Engineer: The target is tRNA-guanine(15) transglycosylase from the Asgard group.

Target sequence: MQKQEKPTPFDLRQIRAIADFQYGKGAGEVLFSEDTMVERSKGTKRIRYIYRNNERICSFRVRDGYLIPSILGGEILHKNNFGFKVIINEDADPFVRDGKTVFSKHVLDIDDDISAKDEVIITNQKGEFLGIGTAKISGKLIKEMKSGVAIATRKGIGKEK

Starting minibinder: EKKELLDSIEIFDEENDAYQRVEIKADKYGNRTVIAAYSKDGKDWDILYLARTTNRETLEEVKKDAIDYLKEAVKDYEAFLAQ

Folding the sequences together gives this model.
């Protein structure tokens, strides 16, 4: 089975460039430090998973070259002011931590340039990272609507208490 | 899924003795993808990176950044192949 390996200089440049395009300049260096490890698919040898300290920080969606952050990847992005942001109200906080759906009524603010299918970072009003997910509709539509699914949470940081 | 070509640029990179091509395409949701490729003969193209790109940058900024990254990526790629 494929195991984690050290990226080549080409690999590291490539994944850093992809992150910079997706999240903005600087994101690649923040996500993919010199201790980054990669796992390749057996058949194509393309990078499939990216790790830091034996923990997956991103996966790679082959069809469009999209880096999909894990919880750890999302935390790193948030801490360093990268990523597409969705701010939710207090009522939704425990549900997002538990991986539950975000509805438009829960959204206090959202980046306007989010498109449908974008991977988003979900925070509360205090700026605490709560989880990651996929936008179901654009950020502009989410701001306009009072109901309906806004974000399909993929994973939350876990329950409190 | 069909993507619409929004912009493209092709140059000859004299330092790497190679053609470089950057295309920016959008899906039906407006999500933009940059495709950066190089070719030694202008006919057979290797895609060196494919990335979702943020809408926060202009098409001109994306093209410039993609060419800059591609020039450096070709150096690393060819050095790797030579080993």
């Amino acid at each position: 089975m494929q195991k984690q390996e050290k990226p080549t200089p080409f690999d590291l440049r490539q994944i850093r460039a992809i992150a910079d395009f997706q999240y903005g300049k600087g994101a690649g260096e923040v996500l993919f430090s010199e201790d980054t490890m990669v796992e390749r698919s057996k058949g194509t040898k393309r990078i499939r998973y990216i790790y830091r300290n034996n923990e997956r920080i991103c996966s790679f969606r082959v069809r469009d070259g999209y880096l999909i952050p894990s919880i750890l990847g999302g935390e790193i992005l948030h801490k360093n002011n990268f990523g597409f942001k969705v701010i939710i109200n207090e009522d939704a906080d425990p549900f997002v931590r538990d991986g539950k759906t975000v509805f438009s009524k829960h959204v206090l603010d959202i980046d306007d340039d989010i498109s449908a299918k974008d991977e988003v970072i979900i925070t509360n009003q205090k700026g605490e990272f709560l989880g990651i997910g996929t936008a179901k509709i654009s950020g502009k539509l989410i701001k306009e609507m009072k109901s309906g699914v806004a974000i399909a949470t993929r994973k939350g940081i876990g329950k409190e208490k | 899924e069909k993507k619409e070509l929004l912009d493209s640029i092709e140059i000859f990179d004299e330092e790497n003795d190679a053609y470089q091509r950057v295309e920016i395409k959008a899906d039906k949701y407006g999500n933009r993808t940059v495709i950066a490729a190089y070719s030694k003969d202008g006919k057979d193209w290797d895609i060196l990176y494919l990335a979702r790109t943020t809408n926060r940058e202009t098409l001109e900024e994306v093209k410039k950044d993609a060419i800059d990254y591609l020039k450096e990526a070709v150096k690393d790629y060819e050095a790797f192949l030579a080993q």

Analyst: All structures and binding effects here are computed predictions, not laboratory measurements.

Engineer: Binder T33 grazes target D64, and binder N55 grazes target D113 and S115. T33→G/N55→K: good idea or bad idea for binding?

Analyst: Neither, really. Predicted binding holds steady, so the start remains the parent. G33 has no lasting contact, while K55 hydrogen-bonds to target S115. That bond may be worth little, or glycine may offset it by loosening its strand.

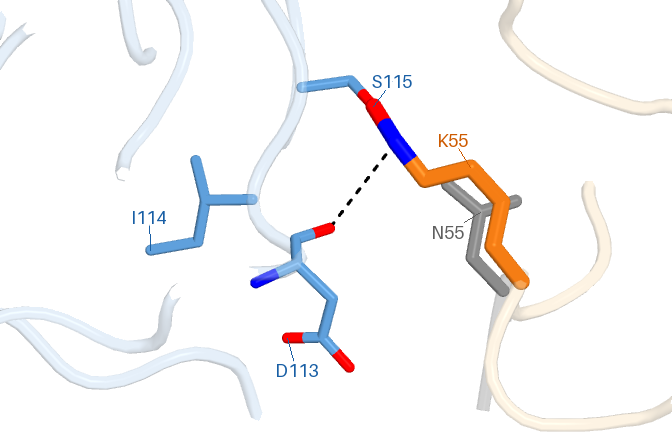
N55→K near target D113, I114 and S115, with the old side chain gray, the new one orange and target residues blue. Throughout, dashed lines are the polar contacts of just the one model drawn; a bond that most other predictions lack is treated as absent in the text.

Engineer: I only have budget for mutants that improve binding. Does E72→F qualify? This helix glutamate rests against target R13.

Analyst: It doesn't; predicted binding falls sharply. F72 still meets R13, but binder Y69 loses its hydrogen bond and packing with target D20. The ring probably disturbs its neighbours, and it removes a negative charge beside the arginine.

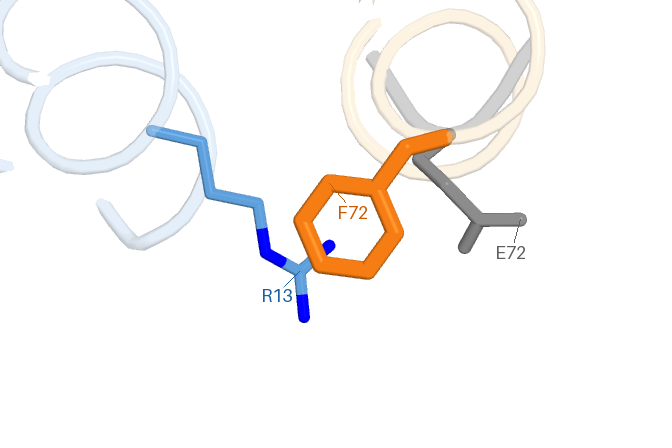
E72→F beside target R13.

Engineer: Binder L50 touches target D64, while binder D76 touches target P9 and F10 and forms a salt bridge with R13. True or false: L50→F/D76→M changes binding very little.

Analyst: False; modelled binding deteriorates badly. The binder shifts, with F50 still against target D64 and M76 against F10 and R13. Binder E72 takes over the salt bridge. This pair alone can't show which edit is responsible.

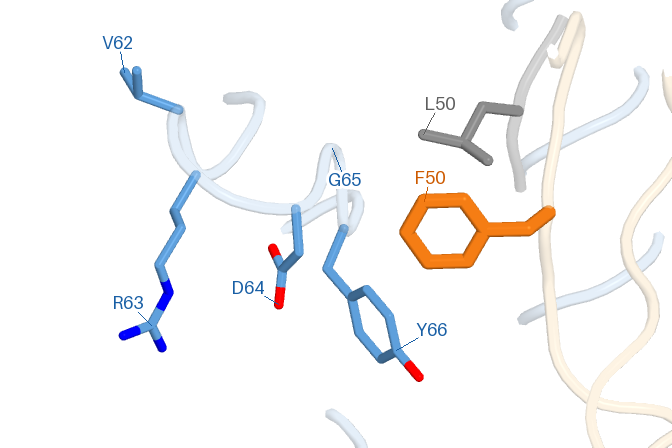
L50→F beside target residues V62 through Y66.

Engineer: Should A51→M be considered a gain-of-binding mutant? This strand alanine sits against target I18 and F21.

Analyst: No, a large loss is predicted. Methionine touches the same pair, but neighbouring binder R52 loses its backbone hydrogen bond to target Q22. The longer side chain likely props the strand away from the target.

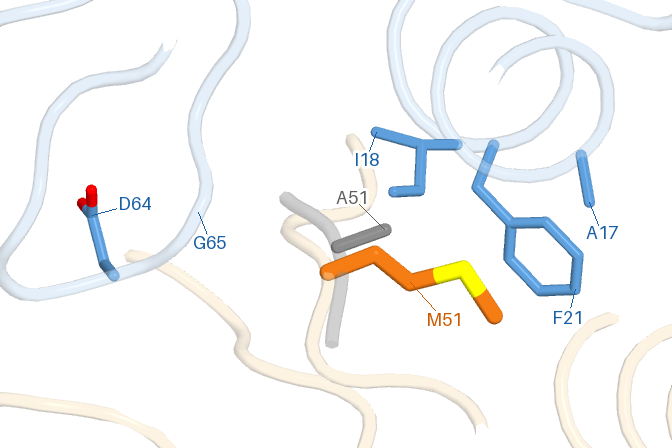
A51→M among target A17, I18 and F21.

Engineer: In the binder's helix, A73 lightly brushes target F10 and R13. Is A73→Q harmful or helpful?

Analyst: Very harmful, by the prediction. No reliable binding pose emerges, so the new contacts are unknown. Possibly there is too little room here for glutamine.

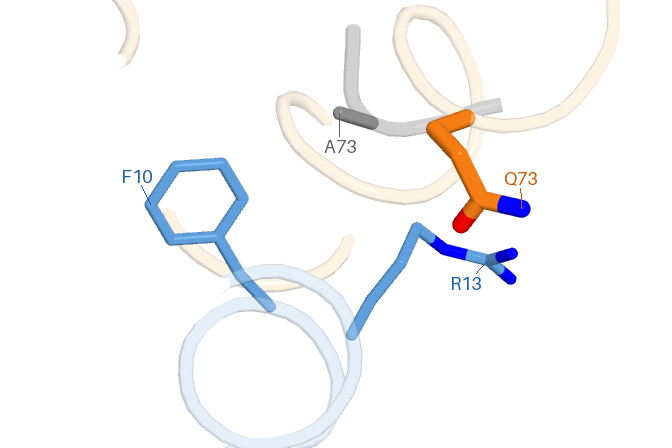
A73→Q laid onto the parent's pose, near target F10 and R13.

Engineer: V62, in the same helix, leans on target F21. Is V62→E a good idea or a bad one?

Analyst: Bad idea; computed binding drops steeply. E62 makes no lasting contact, and binder Y49 also loses F21. A charge is probably costly beside this hydrophobic ring, where it would have to shed water.

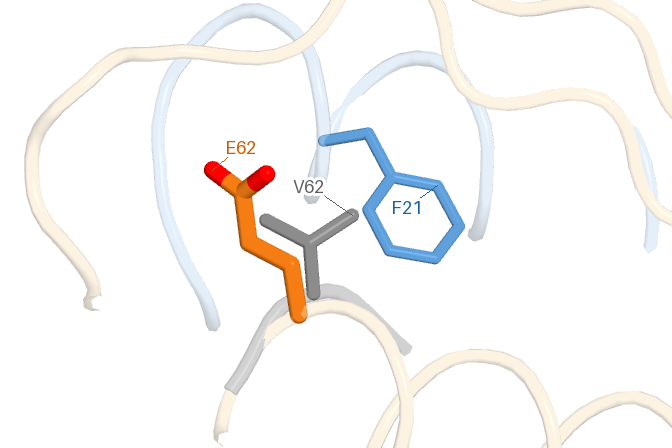
V62→E near target F21.

Engineer: Back to binder N55, in a loop skimming target D113 and S115. Does N55→R earn a place in my budget?

Analyst: It doesn't; predicted binding is flat. R55 reaches target F21, and binder R52 gains hydrogen bonds to the backbone of target G65 and K117 but stops packing against Q22. The changes seem to cancel, and the parent stays.

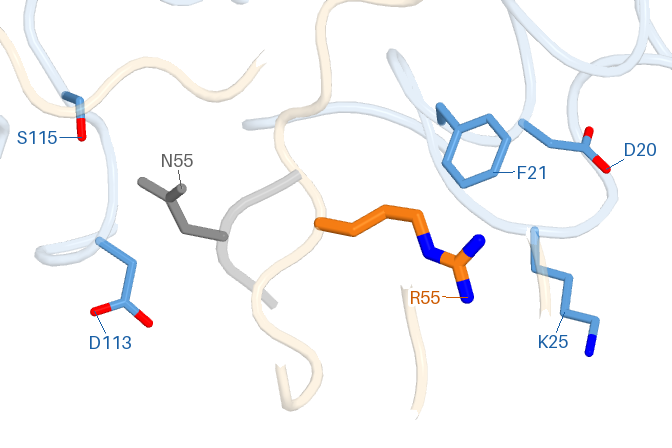
N55→R with target F21, D113 and S115.

Engineer: Binder V34, on a strand, contacts target F21. True or false: V34→R makes little difference.

Analyst: False; binding is expected to be far weaker. The mutant can't be placed on the target with confidence. As at position 62, a charged residue probably fits poorly in the nonpolar cluster around F21.

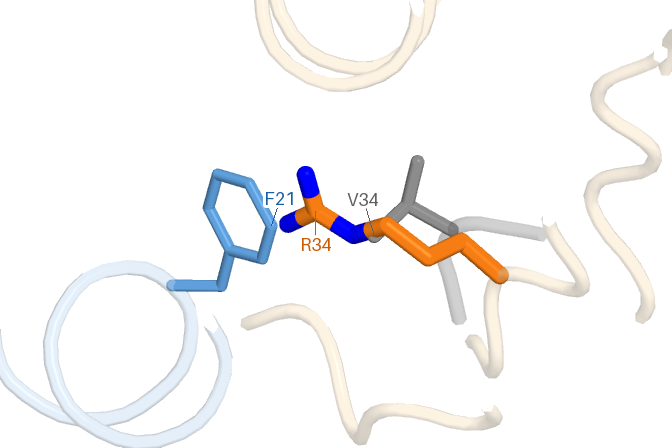
V34→R near target F21.

Engineer: Binder loop residue Y29 lies against target A116 and K117. Binder D65 touches target F21 and pairs with K25. Does Y29→S/D65→L count as a gain?

Analyst: No, it loses predicted binding. S29 makes no stable contact, and L65 keeps F21 but cannot form the salt bridge. Either loss could explain the result.

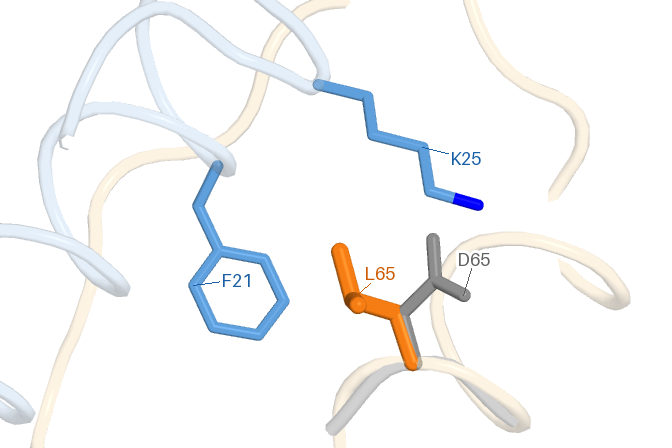
D65→L beside target F21 and K25.

Engineer: Near the end of the binder's helix, F80 rests on target T8. Is F80→E harmful or helpful?

Analyst: Helpful, apparently: predicted binding improves, and this becomes the parent. E80 keeps the packing and adds a hydrogen bond to T8. A carboxylate likely suits that polar threonine better than a phenyl ring does.

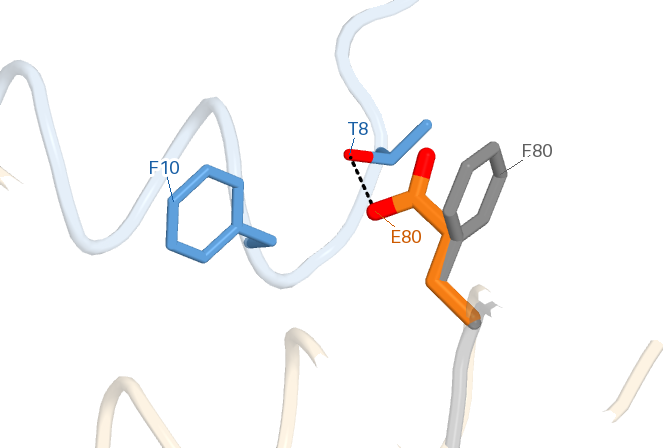
F80→E near target T8 and F10.

Engineer: Binder E1 has no regular partner, and E72 lies against target R13. E1→T/E72→W: good idea or bad?

Analyst: Bad idea; modelled binding drops. T1 stays off the target, and W72 still touches R13. The edits aren't separated, but the resemblance to E72→F suggests that an aromatic ring is a poor substitute for the acid.

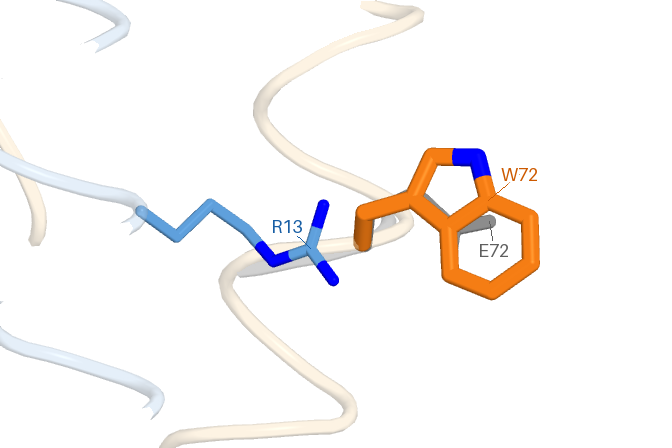
E72→W beside target R13.

Engineer: Binder Y49, on a strand, and T53, in the following loop, both contact target F21. Does Y49→L/T53→V qualify for my budget?

Analyst: It qualifies; predicted binding goes up, and both edits join F80→E in the parent. L49 now touches target A17, I18 and F21, while V53 only grazes F21. Leucine may nestle better against that hydrophobic helix face, though neither edit can be credited alone.

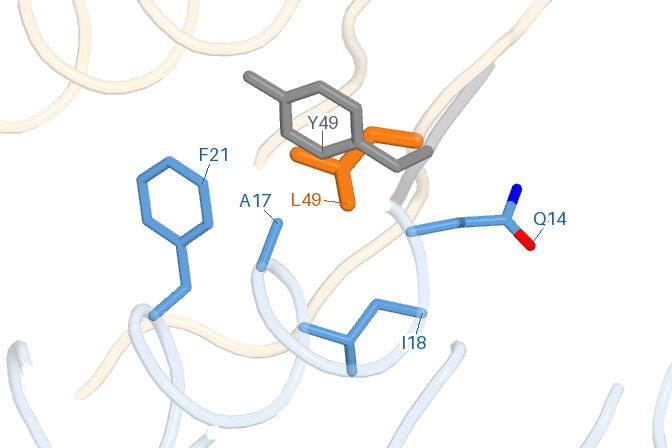
Y49→L among target Q14, A17, I18 and F21.

Engineer: Binder D76 still touches target P9 and F10 and pairs with R13. True or false: D76→M alone changes binding very little.

Analyst: True, as modelled, so the parent keeps D76. M76 lies against F10 and R13, and binder E72 picks up the salt bridge, perhaps compensating. That casts suspicion on L50→F, or the combination, in the earlier pair, although the parent has since changed.

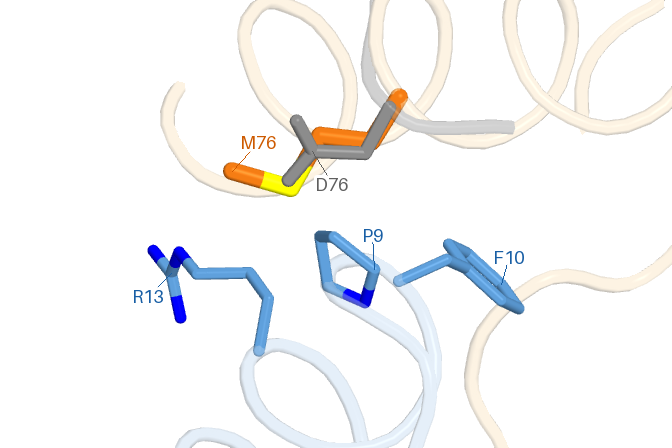
D76→M beside target P9, F10 and R13.

Engineer: Binder A51 meets target I18 and F21. Binder loop residue R56 rests on target F84 and forms salt bridges with D111 and D113. Is A51→W/R56→W a gain-of-binding mutant?

Analyst: No, it is predicted to lose binding. W51 touches target I18, F60 and G65, while W56 moves to target D20, F21 and G24. Both salt bridges disappear. Their loss, crowding at position 51, or both could be responsible.

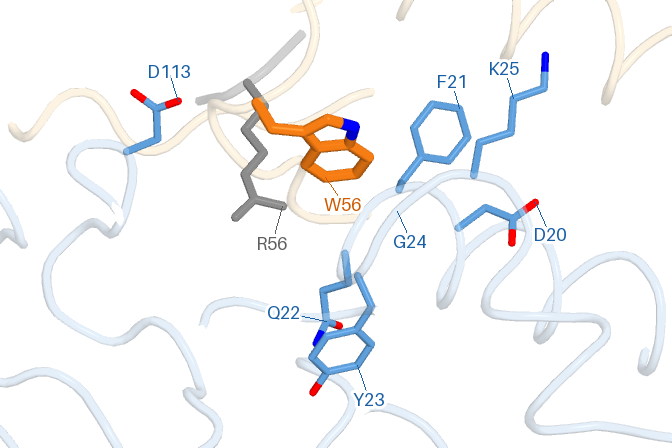
R56→W with target D20, F21, G24 and D113.

Engineer: Binder L50 contacts target D64, and V53 brushes target F21. Is L50→N/V53→M harmful or helpful?

Analyst: Neither, apparently; computed binding is about level, and the parent stands. N50 lets go of D64, and M53 still only skims F21. Neither side chain seems to carry much of the interface.

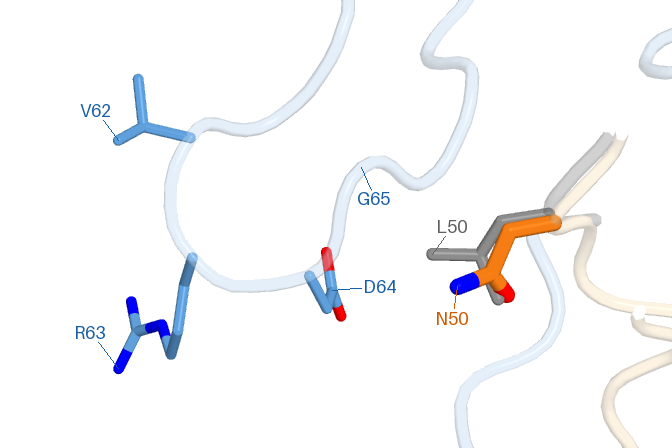
L50→N near target V62, R63, D64 and G65.

Engineer: Binder L49 sits against target A17, I18 and F21, and binder Y77, in the helix, against target F10. L49→P/Y77→E: good idea or bad?

Analyst: Bad idea; predicted affinity plunges. E77 still touches F10, but P49 trades its hydrophobic partners for target Q14, and binder L48 loses its backbone hydrogen bond to Q14. Proline probably distorts the strand, though a charge beside F10 may also hurt.

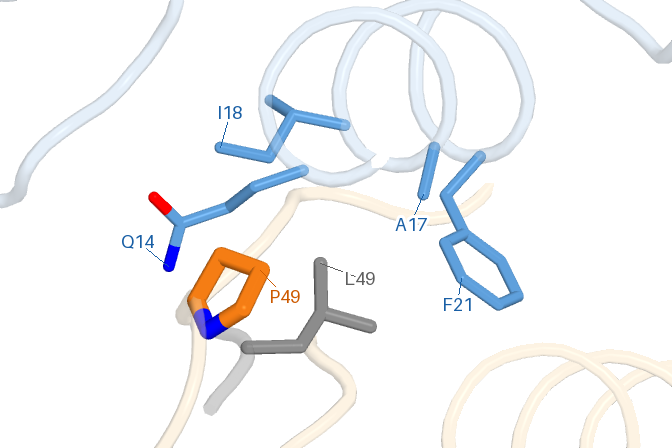
L49→P among target Q14, A17, I18 and F21.

Engineer: Which design ranks highest overall?

Analyst: The one carrying Y49→L/T53→V/F80→E. It is predicted to bind far better than the start, with a confidently modelled interface.

Its sequence: EKKELLDSIEIFDEENDAYQRVEIKADKYGNRTVIAAYSKDGKDWDILLLARVTNRETLEEVKKDAIDYLKEAVKDYEAELAQ

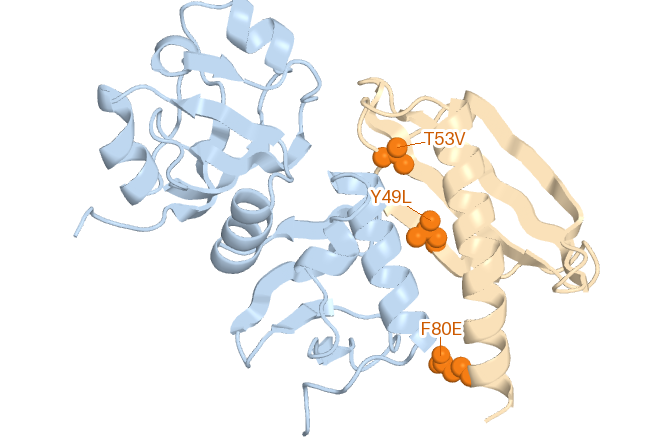
The final complex, with the target pale blue, the binder pale orange and side chains that differ from the start as orange spheres.

Engineer: So what does this target want from a binder?

Analyst: The predictions favor a compact hydrophobic patch around target A17, I18 and F21, supplied by binder V34, L49, A51 and V62, with position 51 kept small. They also favor an undistorted strand, where the backbone of binder L48 and R52 can hydrogen-bond to target Q14 and Q22. Binder L48, Y77 and a small A73 cover target F10.

Around that core, they favor polar partners: glutamate at binder position 80 for target T8, and at 72 for target R13. The salt bridges from binder R56 and D65 look worth keeping, though the evidence comes from paired edits. Binder positions 53, 55 and 76 appear more forgiving. The changes to avoid are charges at 34 or 62, bulk at 51 or 73, aromatics at 72, and probably phenylalanine at 50 and proline at 49.